Minibinder substitutions against a DUF4878 domain-containing protein

The target is a bacterial DUF4878 domain-containing protein, possibly a single domain of it. Its binding site is a largely nonpolar surface of helices, strands and loops, addressed here by a three-helix minibinder of 90 residues. Every structure and binding outcome below is computed rather than measured.

Target sequence: MTAQPGSAREAAERNAQAVMTGNLAQIMADITPEALTQLMQLGAAASGAGLSITSMPSITGYELTDLGPDGDAEVFQATFTSDAGTATLSAKWKQILGQWKITEVAVVSAQVGGSDTPPPPPPGQPGRGW

Starting binder sequence: SGESARRAAREFRELLRRLSRREREVVMMILYDIFSLVYEGGEQLERRMKEDPGSVPEEWRRMYRENKPIWREFKRFFLALRREVRRRAQ

Each mutant is made from, and compared with, the incumbent, the best design so far. Residues belong to the binder unless labelled as the target's.

1. Problem: Might the mutant with L to F at position 37 be expected to bind more poorly? Solution: Yes, poorer binding is expected. In helix 2, L37 only grazes target V19, M20 and G22. The larger ring rests against target M20, G22 and P126, while A5 loses target Q38, so added local contact need not help overall. The start remains the incumbent.

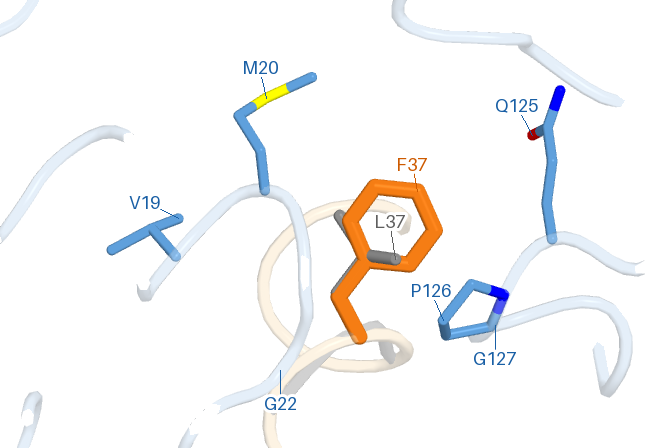
L to F at position 37, with the old side chain gray, the new one orange, and target residues including V19, M20, G22 and P126 blue. These views use one predicted model apiece and draw its polar contacts as dashes; the description keeps to bonds found in a majority of the models.

2. Problem: How is the thermodynamic favourability of binding affected by F to S at position 12? Solution: It is predicted to be about unchanged. In helix 1, F12 covers target L42, A45, A46 and V107. Serine retains target L42 and hydrogen-bonds to the backbone of target V107, while S4 bonds to target E104. These polar gains may offset the missing ring. The incumbent stays.

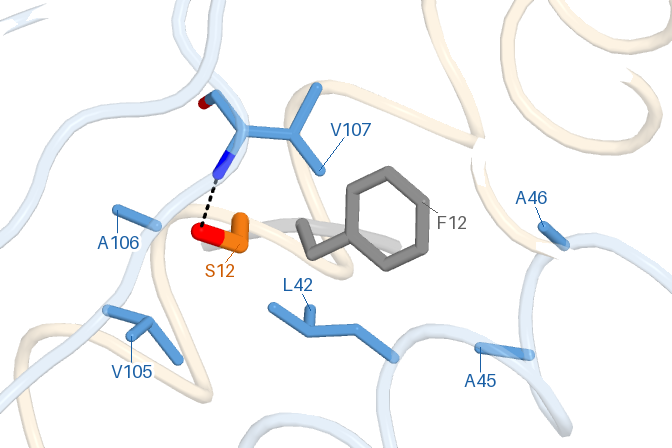
F to S at position 12, with target L42, A45, A46 and V107.

3. Problem: Could L to Y at position 15, with E to A at position 73, give a tighter hold? Solution: No, a looser hold is predicted. L15 in helix 1 nestles against target V107 and V108, whereas tyrosine only skims that strand. In helix 3, alanine loses most of E73's contact with target M40. Either loss could matter, and both substitutions are dropped.

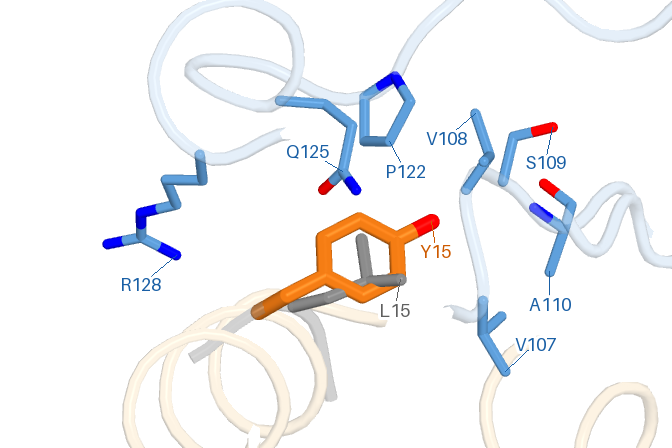
L to Y at position 15, with target V107, V108, S109 and A110.

4. Problem: Tell me whether A to G at position 9, with G to E at position 54, leaves binding better or worse. Solution: Far better, by prediction. G9 in helix 1 only brushes target Q41, L42 and A45, and loop residue 54 has no lasting target contact before or after. Elsewhere, A5, R13 and L16 gain target T37, A45 and A49 respectively, although D33 loses its hydrogen bond to target I59. Removing a methyl group may let helix 1 settle closer, but neither substitution is tested alone. Both enter the new incumbent.

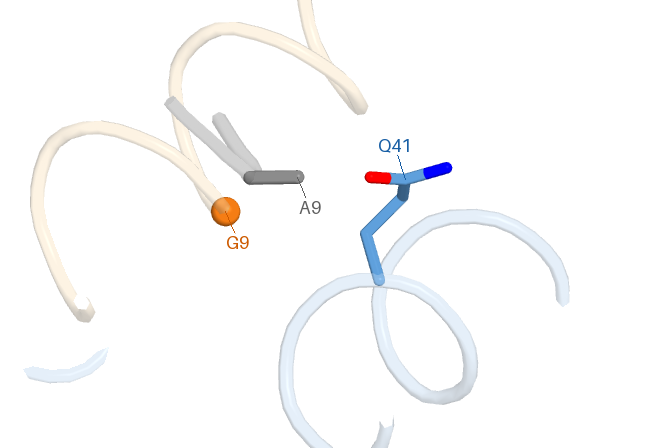
A to G at position 9, with target Q41.

5. Problem: Does F to M at position 12, with D to W at position 33, sacrifice binding strength? Solution: Yes, much predicted strength is lost. Methionine keeps target L42 but trades target A45 and V107 for Q38. In helix 2, tryptophan retains target P57, adds target I59 and hydrogen-bonds to the backbone of target V19. The binder shifts, and A5 and R13 lose contacts. Tryptophan's bulk may be responsible, though the effects cannot be separated. Neither substitution is kept.

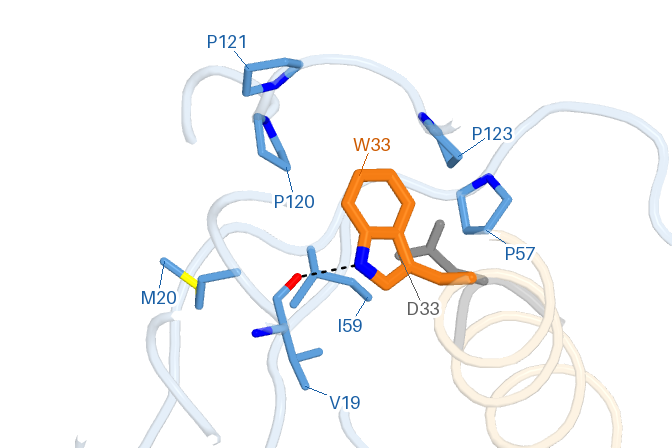
D to W at position 33, with target V19, P57 and I59.

6. Problem: Might the mutant with L to F at position 19 be expected to bind more poorly? Solution: Yes, weaker binding is expected. This loop leucine scarcely reaches target A110, while phenylalanine lies against target S109 and A110. However, I30, D33 and F35 lose target S82, P57 and L42 respectively, suggesting that the ring disturbs the seating of helix 2. L19 stays.

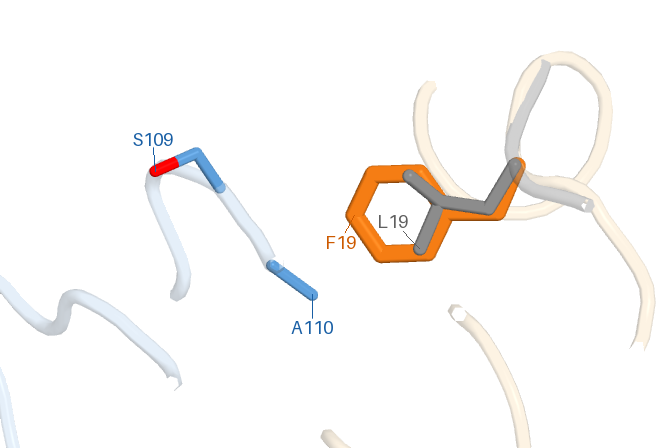
L to F at position 19, with target S109 and A110.

7. Problem: How is the favourability of binding affected by L to R at position 15, with R to Q at position 88? Solution: It goes down sharply in the prediction. Charged R15 loses leucine's close fit with nonpolar target V107. In helix 3, Q88 gives up arginine's packing and hydrogen bond with target L51, and the binder shifts. Either substitution could contribute, and neither is retained.

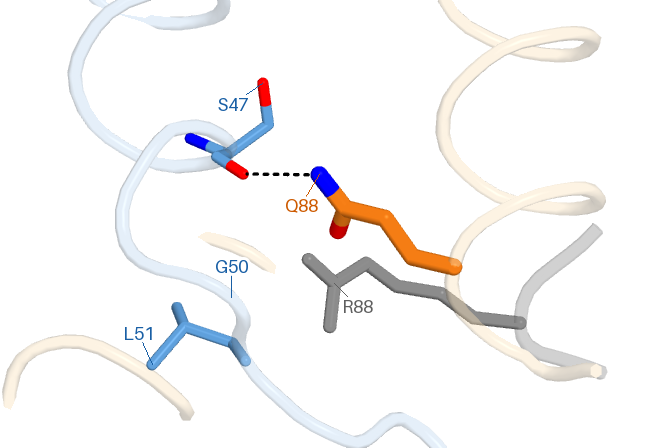
R to Q at position 88, with target S47, G50 and L51.

8. Problem: Could D to P at position 33 give a tighter hold? Solution: Yes, a tighter hold is predicted. Aspartate lies against target P57, whereas proline meets target I59. The binder repositions: S4 hydrogen-bonds to target E34, A8 reaches target Q38, and L16 moves from target A49 to L51. A compact, uncharged ring plausibly suits this nonpolar patch, and proline may also bend helix 2. This mutant becomes the incumbent.

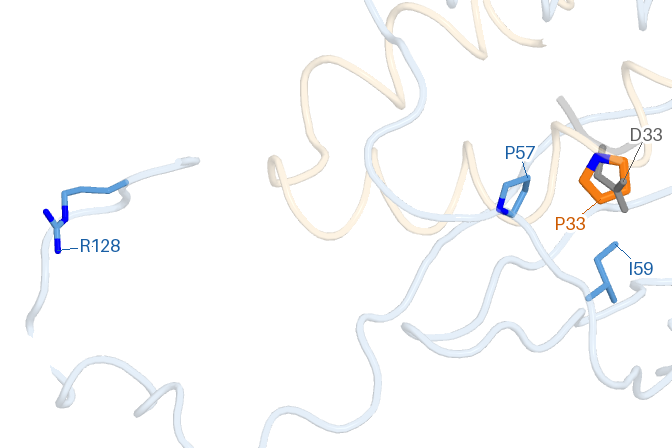
D to P at position 33, with target P57, I59 and R128.

9. Problem: Tell me whether I to S at position 70, with R to Q at position 88, leaves binding better or worse. Solution: Neither; predicted binding is about equal. In helix 3, serine largely loses isoleucine's contact with target M40 and Q41. Glutamine loses target T54 but still hydrogen-bonds to the backbone of target I53. This tolerance hints that R15 drove the decline in mutant 7, although the binder now sits differently. The incumbent stands.

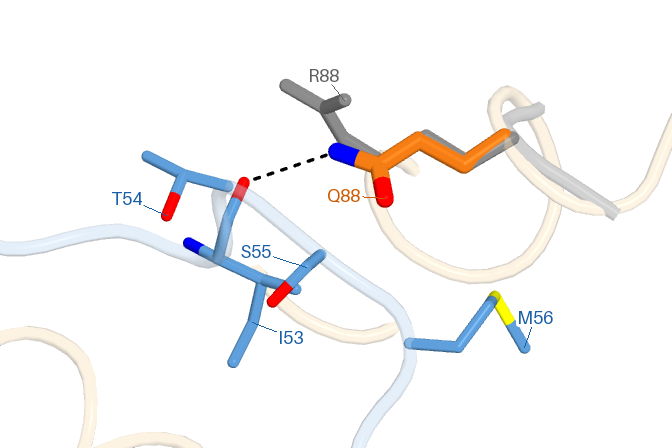
R to Q at position 88, with target I53 and T54.

10. Problem: Does E to V at position 59 sacrifice binding strength? Solution: No, computed strength is preserved. Both side chains rest on target P33 from helix 3, suggesting that this contact needs no charge. The substitution is not adopted.

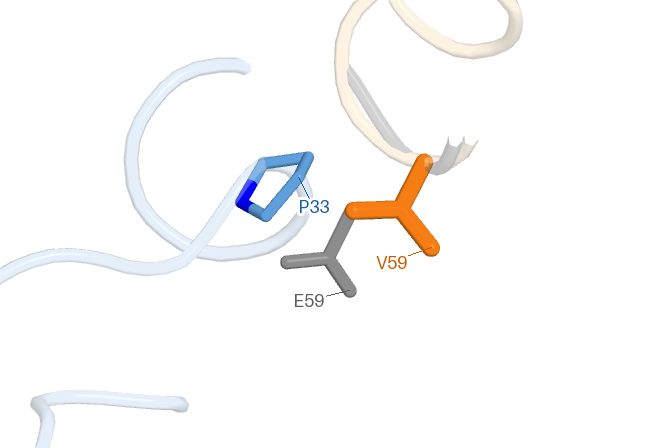
E to V at position 59, with target P33.

11. Problem: Might the mutant with R to E at position 22 and E to R at position 25 bind more poorly? Solution: No, similar binding is expected. In helix 2, residue 22 touches target V112 with either charge, and R25 replaces packing against target T54 with a hydrogen bond. Both partners are uncharged, which may explain the tolerance. The incumbent stays.

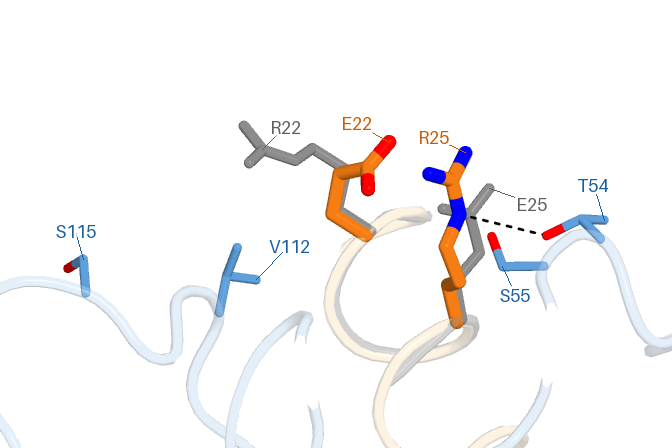
R to E at position 22 and E to R at position 25, with target T54 and V112.

12. Problem: How is the favourability of binding affected by M to V at position 63, with E to L at position 84? Solution: It is essentially unaffected in the model. In helix 3, valine preserves methionine's nonpolar contact with target P33, and residue 84 hardly reaches target S52 in either form. Neither substitution is carried forward.

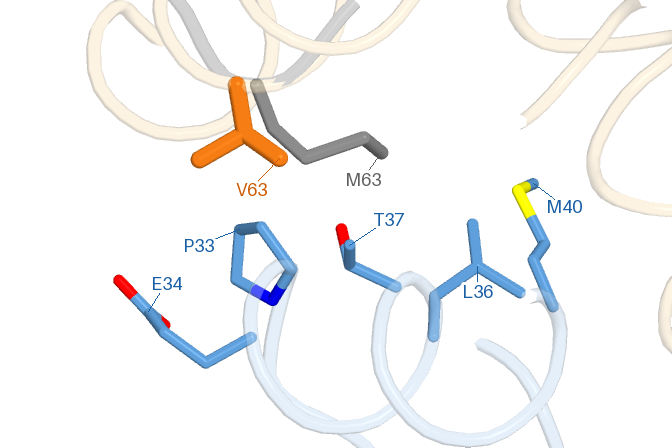
M to V at position 63, with target P33, L36 and T37.

13. Problem: Could R to A at position 24, with F to I at position 74, give a tighter hold? Solution: No, the predicted hold stays similar. Alanine in helix 2 largely releases target L51. Isoleucine in helix 3 keeps target M40 and G43 and adds target A44. The effects may cancel, or both may be small. The incumbent remains.

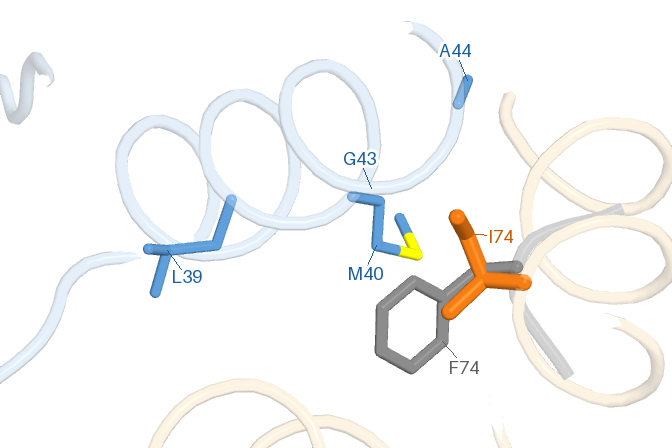
F to I at position 74, with target M40, G43 and A44.

14. Problem: Tell me whether Q to R at position 44 leaves binding better or worse. Solution: Neither; modelled binding looks about equal. Both helix 2 side chains merely graze target L24, so the added charge has no evident partner. Q44 stays.

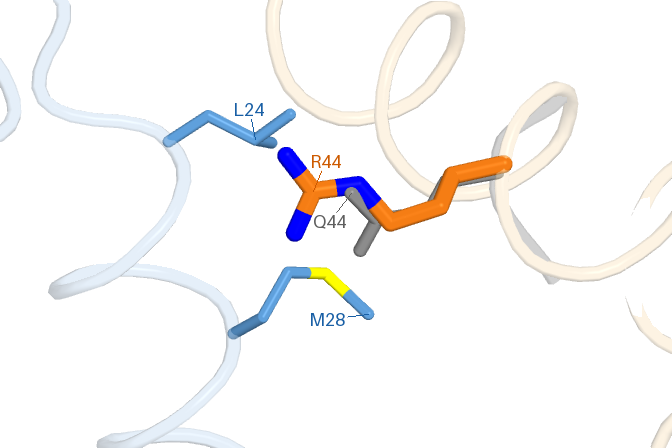
Q to R at position 44, with target L24 and M28.

15. Problem: Does M to S at position 29 sacrifice binding strength? Solution: No, predicted strength is preserved. In helix 2, serine forfeits methionine's packing with target S55, P57 and A84, but a new hydrogen bond to target S82 may compensate. The backbone-to-backbone bond with target S58 survives. The incumbent is unchanged.

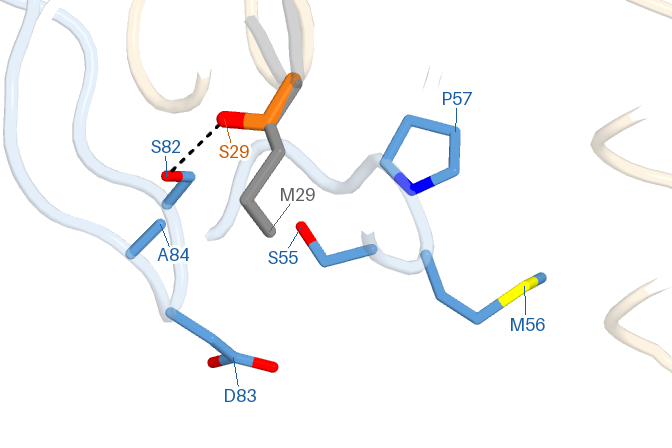
M to S at position 29, with target S55, P57, S82 and A84.

16. Problem: Might the mutant with E to L at position 40 be expected to bind more poorly? Solution: No, similar binding is expected. Both helix 2 side chains lean on target L24, and the more hydrophobic leucine finds no additional partner. E40 stays.

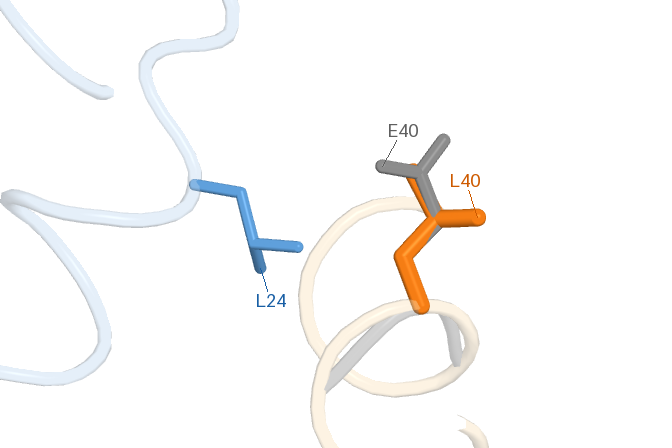
E to L at position 40, with target L24.

The best design overall is mutant 8, carrying A to G at position 9, D to P at position 33 and G to E at position 54. It is predicted to bind far better than the start, with a confidently modelled interface.

Final binder sequence: SGESARRAGREFRELLRRLSRREREVVMMILYPIFSLVYEGGEQLERRMKEDPESVPEEWRRMYRENKPIWREFKRFFLALRREVRRRAQ

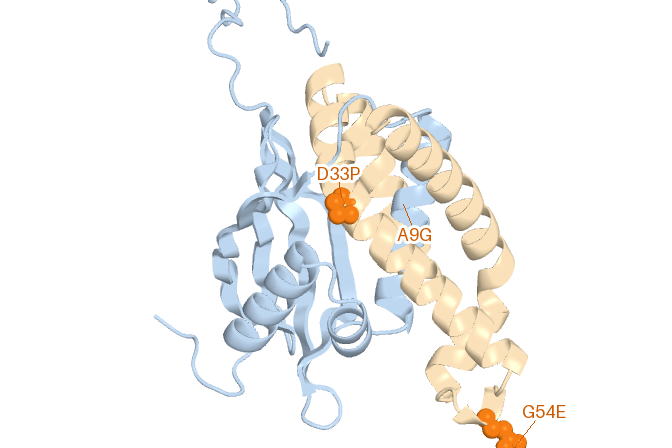
The final complex, with the target pale blue, the binder pale orange, and side chains that differ from the start as orange spheres.

The predictions favor a mostly nonpolar interface centred on helix 2. V26 and I30 cover the region around target T86, compact P33 meets target I59, and F35 and V38 engage the helix bearing target L39 and L42. In helix 3, aromatic W60, W71 and F77 extend the interface, though these are never varied. Helix 1 fares best with leucine at position 15 against target V107, and with G9 accompanied by loop residue E54.

The predictions tolerate serine at position 12 or 29, where hydrogen bonds replace packing, and charge changes at positions 22, 25, 40, 44 and 59. They disfavor phenylalanine at positions 19 and 37 and, on evidence from paired substitutions only, tryptophan at 33 and tyrosine or arginine at 15. Above all, they argue against bulk that gains local contact at the expense of the fit elsewhere.